Designing a minibinder against small ribosomal subunit protein uS8

Our target is small ribosomal subunit protein uS8, with this sequence: MSLQDPIANFLTSIRNAQKARKKSIFSTYSKIKYEIAKILEKEGYIQNCDLKKKKFFCIKIVLKYFQKQPVIENIKRISKPGLRIYSKKKDIPKIMGGMGIVILSTSKGIMTDKKARKMNLGGEIICSIS

Our starting minibinder is: QEEEIEEDIEMLRSIIAELRQQLRYVREHGEHDPADIFRSFRPLLPAPGPKTPEEVYEILIRRLERELREVLRRRRRRQ

Backbone model:
């Protein structure tokens, strides 16, 4: 195994932190990590995310819980560096009958499955959250 | 003030751990594209010059560990 997947590592850090009931996590910055975090915030899966800009850039994510349970139940990496997964606009999967989200990379940017369908765009399926 | 110090400690520990994981991957599995690391950490890198990704991670980890020790000293100095 020689493939590195920073996005999978980022998603795993979120998953592990929620299992441990942490209030927040910090991660090194990348544009795609931050775009994913902004979507998670907008969709209500995390409380907020911020860029911390002191001597270096990093991402702070404040995790979200309801009645002491993590709001994120499942977070899954789909497309990987060794096996990219793409979807046409018609074939975008629904998670839990539409109760979860899928995050895609499209020609118009990083967005949810709902937004991609509305805009008639397909793309690379990055991850799913439920 | 105390809350900010604790946050800085948590941040530094988390980032150091992530960089150590990335260094392990570079040593075991080959080259990693360091572009985002260079951009994010440029003020902490030494003067320009050719450096391998492994060297960059080692320099950053050493600098951040020094920063962590400094923050921990400040926490101990409270009255």
């Amino acid at each position: 195994m020689s493939l590195q997947d920073p996005i999978a590592n980022f998603l795993t850090s979120i998953r592990n932190a929620q299992k441990a009931r942490k209030k927040s996590i910090f991660s090194t910055y990348s544009k795609i990590k931050y775009e994913i975090a902004k979507i998670l915030e907008k969709e209500g899966y995390i409380q907020n995310c911020d860029l911390k800009k002191k001597k270096f850039f990093c991402i702070k994510i404040v995790l979200k819980y309801f009645q002491k349970q993590p709001v994120i139940e499942n977070i899954k990496r789909i497309s990987k560096p060794g096996l990219r997964i793409y979807s046409k606009k018609k074939d975008i999967p629904k998670i839990m009958g539409g109760m979860g989200i899928v995050i895609l990379s499209t020609s118009k940017g990083i967005m949810t499955d709902k937004k991609a369908r509305k805009m008639n765009l397909g793309g690379e399926i990055i991850c799913s959250i439920s | 003030q105390e809350e900010e110090i604790e946050e800085d400690i948590e941040m530094l520990r988390s980032i150091i751990a992530e960089l150590r994981q990335q260094l392990r991957y570079v040593r075991e599995h080959g080259e990693h594209d360091p572009a985002d690391i260079f951009r994010s950490f440029r003020p902490l890198l030494p003067a320009p010059g050719p450096k391998t990704p492994e060297e960059v991670y080692e320099i950053l980890i050493r600098r951040l560990e020094r920063e962590l020790r400094e923050v921990l000293r400040r926490r101990r100095r409270r009255q």

Every structure and binding effect we discuss comes from computation, not measurement.

We begin with the starting sequence as the working design, and the edit P43A. This proline, in the binder's second helix, only grazes target K55. The edit is predicted to leave affinity about at baseline. Alanine grazes the same lysine, so the proline ring probably contributes little here.

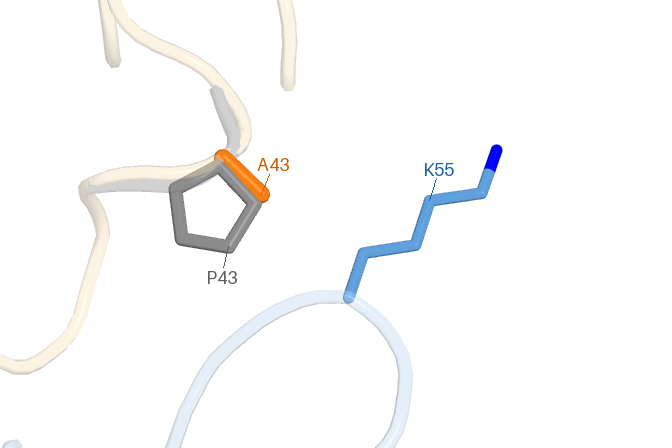
P43A beside target K55, with the old side chain in gray, the new one in orange and target residues in blue. Throughout, dashed lines are the polar contacts of just the one model drawn; the text counts only contacts that most of the models share.

Now take E18Y, in the first helix. The glutamate hydrogen-bonds to target S27 and T28, including the T28 backbone, rests against T28 and forms a salt bridge with K33. Our calculations indicate that the edit disfavors complex formation. Tyrosine still leans on T28, but the hydrogen bonds and salt bridge are gone. A neutral ring seems a poor substitute for a carboxylate among these polar groups.

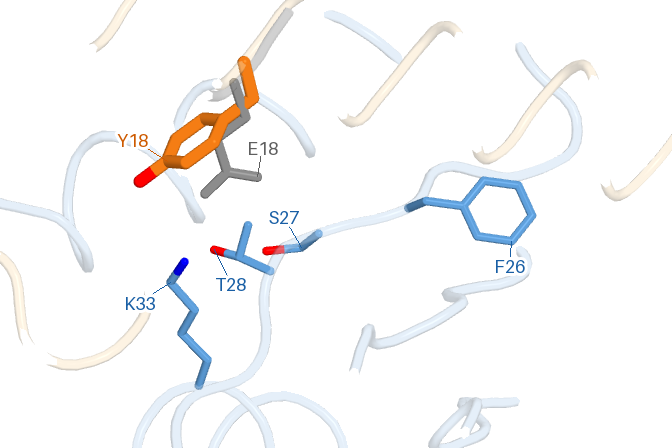
E18Y with target F26, S27, T28 and K33.

Here we combine M11L, F41N and E67W. Binder M11 lies against target F26, F56 and C58, binder F41 covers T28 and F56, and E67, in the third helix, pairs with target K55. Following these edits, predicted binding is reduced. Leucine keeps the methionine's partners, asparagine reaches only F56, and tryptophan trades the salt bridge for packing against K54, K55 and F56. Losing either the phenylalanine or the charge pair could matter, but we cannot separate them.

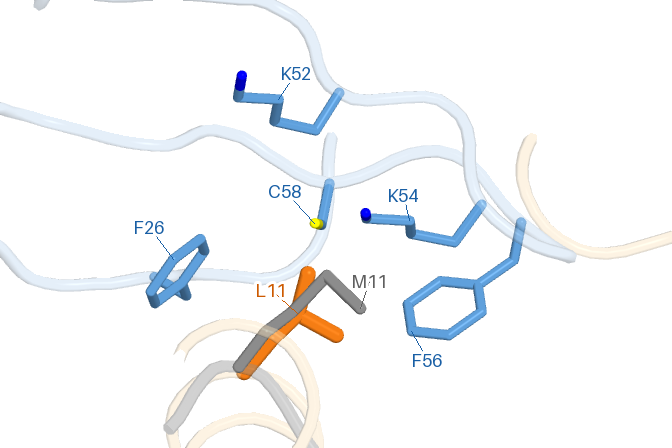
M11L with target F26, K52, K54, F56 and C58.

Consider I15Y. This first-helix isoleucine nestles among target S27, T28, F56 and C58. With tyrosine, the modelled binder appears to bind far less tightly. The calculation cannot place it reliably on the target, so we have no new contacts to read. Most likely the ring is too large for such an enclosed space.

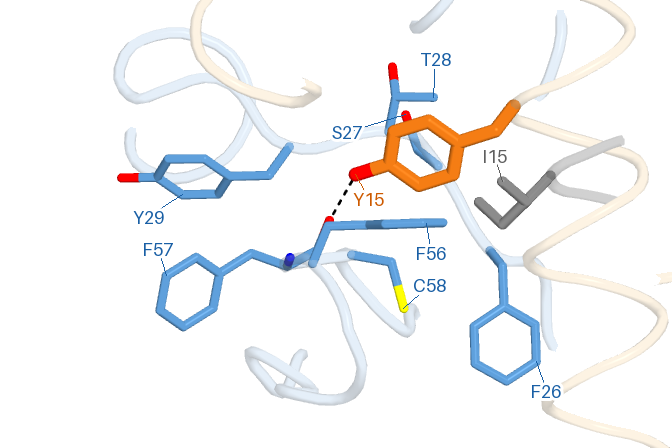
I15Y with target F26, S27, T28, Y29, F56, F57 and C58.

Our next design carries H29V, H32L and S40V. Binder H29 has no lasting target contact, H32, in a loop, touches and hydrogen-bonds to target Q4, and S40, in the second helix, makes a backbone-to-backbone hydrogen bond with target F57. With these edits, we would expect binding to be compromised. V29 skims target S2, L32 touches Q4 without the hydrogen bond, and V40 only brushes Y29, F56 and F57. The salt bridge from binder E7 to target K52 also goes. The lost polar contacts may add up, though no single edit can be blamed.

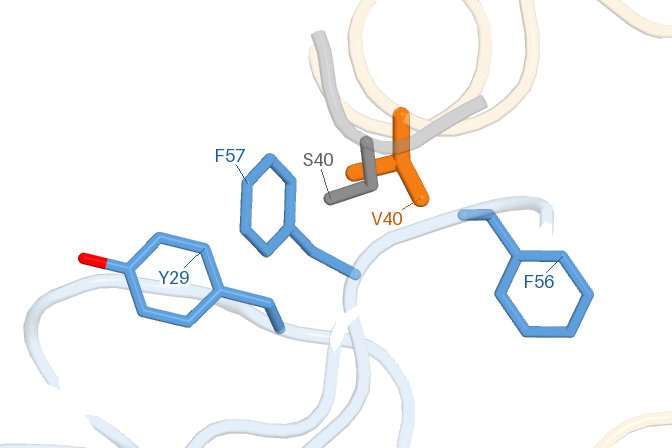
S40V with target Y29, F56 and F57.

Now we group M11L, L19M and E67D. Again, M11 sits against target F26, F56 and C58, and E67 pairs with K55, while L19, in the first helix, just reaches T28. The prediction suggests poorer binding. L11 keeps those partners and adds K54, D67 retains the salt bridge, and M19 drifts out of contact. Elsewhere, binder I37 leaves T28 and S40 loses its backbone bond to F57. Perhaps the second helix seats less well, but the responsible edit is unclear.

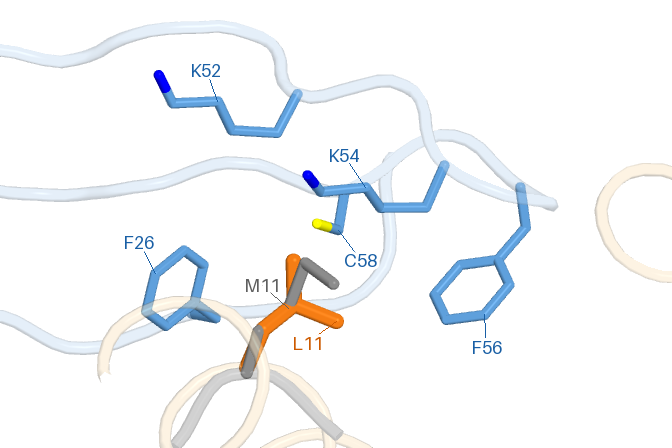
M11L with target F26, K52, K54, F56 and C58.

What about L19Y on its own? The leucine, remember, makes only glancing contact with target T28. Relative to the working design, the edit lowers predicted affinity. Tyrosine does press against T28, but the whole binder shifts: I15 loses target F56, I37 loses T28, and S40 loses its bond to F57. The ring apparently gains its contact at the expense of the surrounding fit.

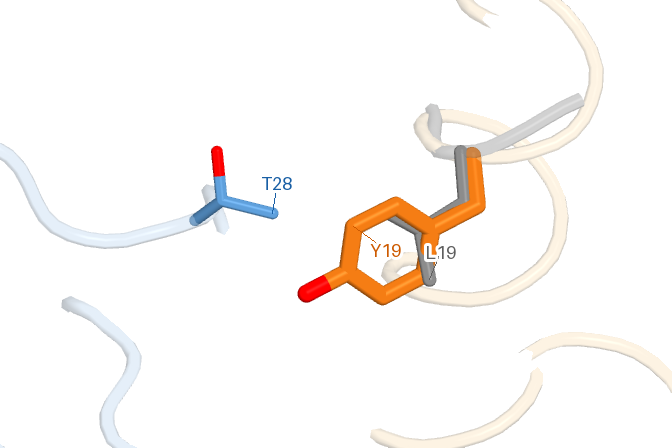
L19Y with target T28.

Let's turn to E18N, replacing the glutamate that bonds to target S27, T28 and K33. Our calculations indicate that this works against complex formation. Asparagine still touches and hydrogen-bonds to T28, but loses S27, the T28 backbone and the salt bridge. Polarity alone seems insufficient. Like tyrosine, asparagine lacks the negative charge to complement K33.

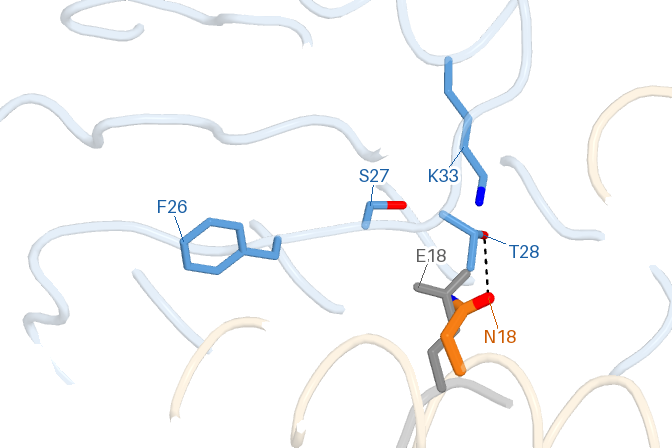
E18N with target F26, S27, T28 and K33.

One helical turn along, we have Q22A. The glutamine lightly touches target Q4 and T28. After the edit, computed binding is essentially unaltered. Alanine keeps only a faint contact with Q4, suggesting that the longer side chain does little in this arrangement.

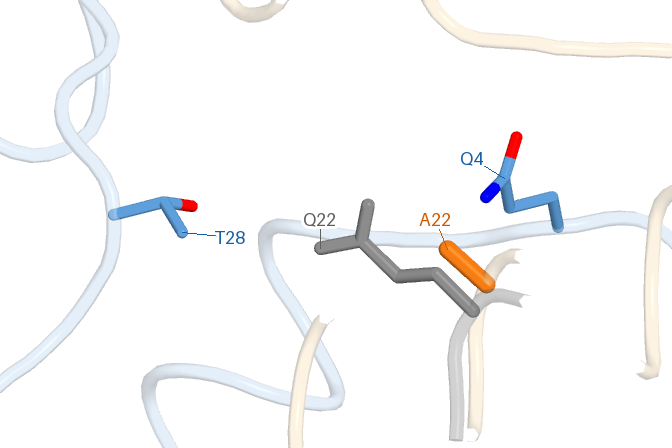
Q22A with target Q4 and T28.

Next is S40L, at the serine whose backbone bonds to target F57. With leucine, the modelled binder appears to hold on about as tightly. The backbone bond disappears and binder I37 leaves T28, but leucine settles against both T28 and F57. New packing may offset those losses, something the lighter contacts of valine did not offer.

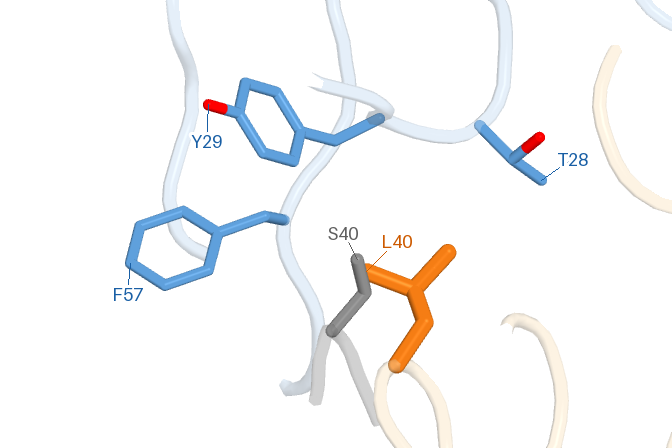
S40L with target T28, Y29 and F57.

This design brings together E10D, I15L and L19A, all in the first helix. E10 rests on target F26, I15 contacts S27, T28, F56 and C58, and L19 grazes T28. We would expect binding to suffer from these edits. D10 stays on F26, but L15 retains only F56 and A19 loses touch with the target. Isoleucine's particular branching may be what fills its site, although the accompanying edits leave that uncertain.

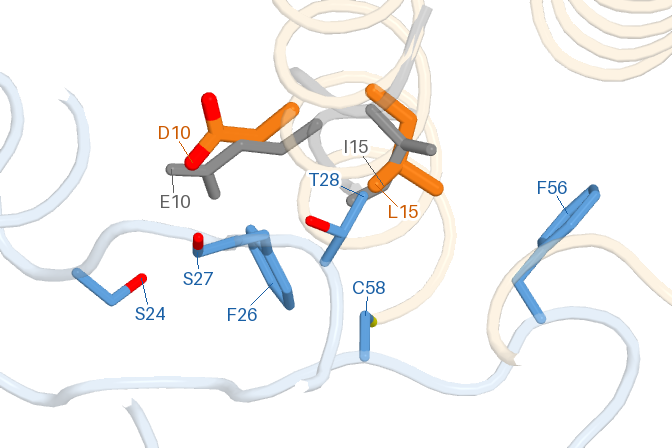
I15L and E10D with target S24, F26, S27, T28, F56 and C58.

Now E18D, again at the glutamate that engages target S27, T28 and K33. The calculation suggests much better binding. Aspartate preserves the hydrogen bonds, the packing and the salt bridge with a side chain one carbon shorter. Meanwhile binder L19 settles onto target T28, Q21 onto N9, and Q22 onto P6. Plausibly, the shorter reach draws the helix closer and leaves less flexibility to lose on binding. Asparagine is similarly short, which points to charge and length mattering together. We carry E18D forward in the working design.

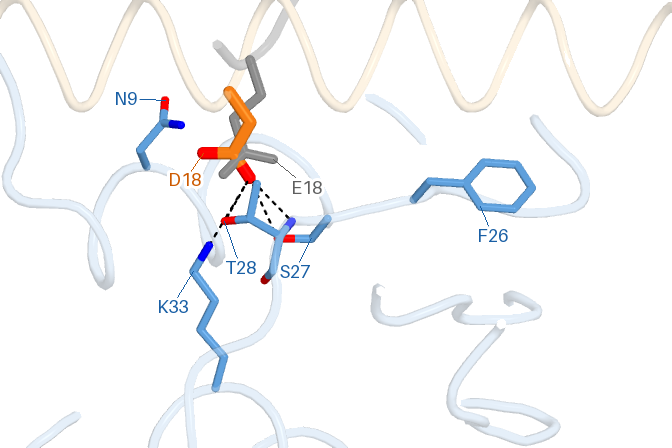
E18D with target N9, F26, S27, T28 and K33.

On that background we make I37L, in the second helix, where isoleucine now only skims target T28 and Y29. The edit keeps predicted affinity near that of the working design. Leucine makes no persistent target contact, binder D8 gains a salt bridge with target K52, and Q22 leaves P6. There was probably little to lose at this position, and we keep the isoleucine.

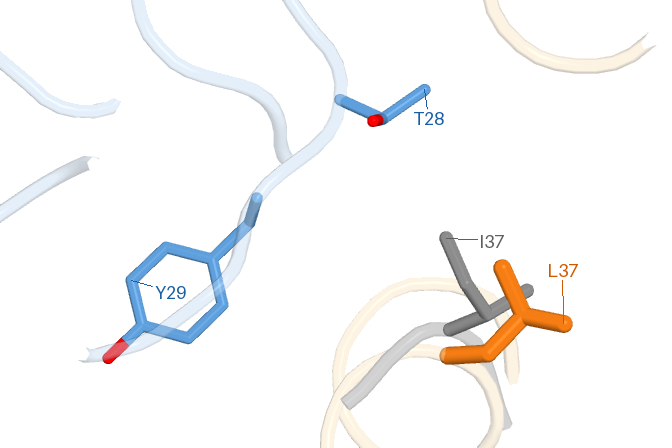
I37L with target T28 and Y29.

Then we combine Q1S, L12Y and R24A. Q1, at the binder's tip, has no regular target partner, while in the first helix L12 lies against target F56 and R24 against L3. Our calculations indicate that the combination favors complex formation. S1 remains free, Y12 keeps the F56 contact, A24 only brushes L3, and binder D8 gains a salt bridge with target K52. Tyrosine may suit its aromatic neighbor, and removing an arginine may help against this lysine-rich target, but neither effect is isolated. All three edits join the working design.

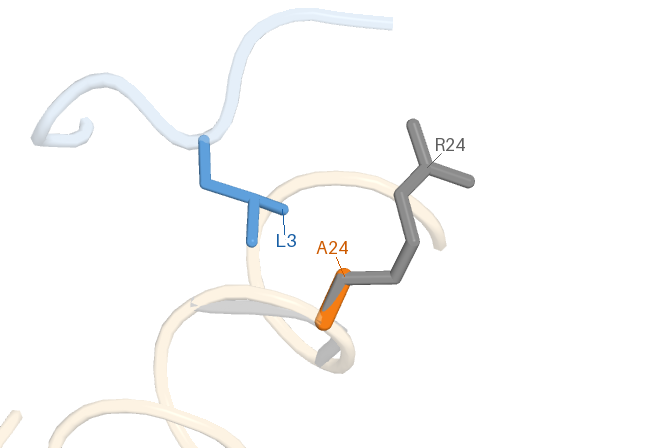
R24A with target L3.

Let's look at F41V, where the second helix's phenylalanine spans target T28 and F56. Following this edit, predicted binding is sharply reduced. Valine hardly reaches F56, and binder E7, D8 and M11 all lose target K52. A smaller side chain likely leaves a gap that loosens the nearby interface, which would also fit the earlier design containing F41N.

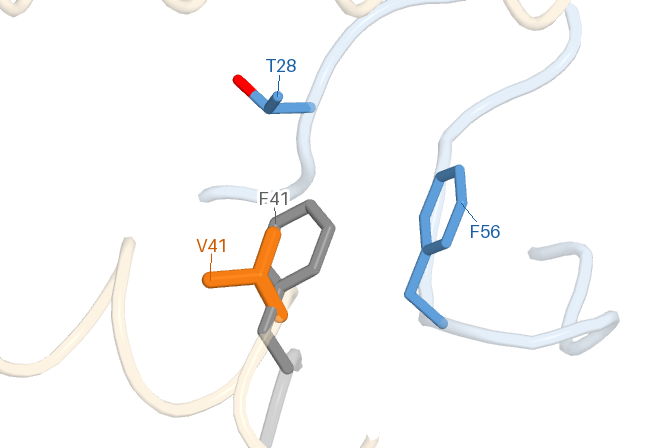
F41V with target T28 and F56.

Now take Q21S, P34V and R73A together. Binder Q21 hydrogen-bonds to target N9, while P34, in a loop, and R73, in the third helix, make no sustained target contact. With these edits, the modelled binder appears to bind about as tightly. Serine maintains the bond to N9, and the other two positions stay clear, which probably explains the indifference. The working design stands.

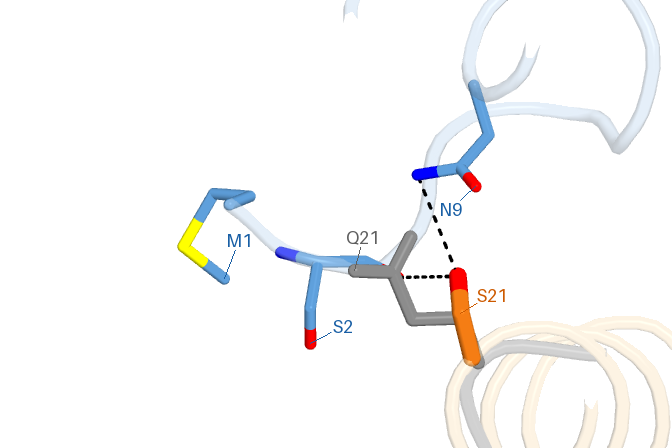
Q21S with target M1, S2 and N9.

Our best design overall therefore carries Q1S, L12Y, E18D and R24A. It is predicted to bind far better than the start, with a confidently modelled interface, and its sequence is: SEEEIEEDIEMYRSIIADLRQQLAYVREHGEHDPADIFRSFRPLLPAPGPKTPEEVYEILIRRLERELREVLRRRRRRQ

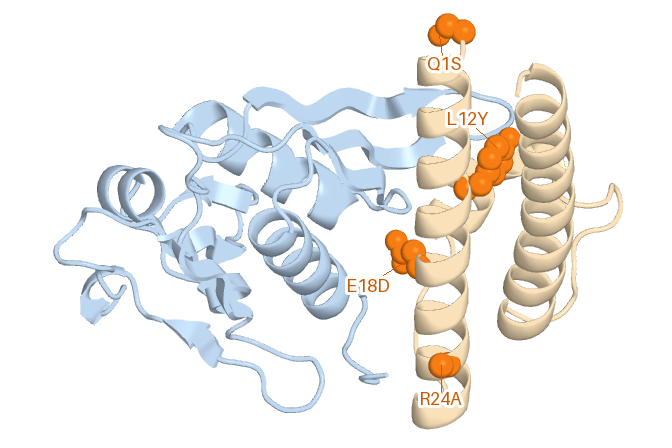
The whole final complex, with the target in pale blue, the binder in pale orange and side chains that differ from the start as orange spheres.

So what does this target want? The predictions favor close hydrophobic packing over target F26, T28, F56 and C58. On the binder, that means a compact, branched isoleucine at 15 and a large phenylalanine at 41, supported by M11, Y12, L19, L44 and L64. At 18 they favor a short, negatively charged aspartate, bonding to target S27, T28 and K33. Around the edge, acidic binder residues E7, D8 and E67 meet target lysines 52, 54, 55 and 60.

The calculations tolerate the edits at binder positions 21, 22, 34, 37, 43 and 73, as well as leucine at 40. What they advise against is a bulky tyrosine at 15 or 19, a smaller side chain at 41, and the loss of the negative charge at 18.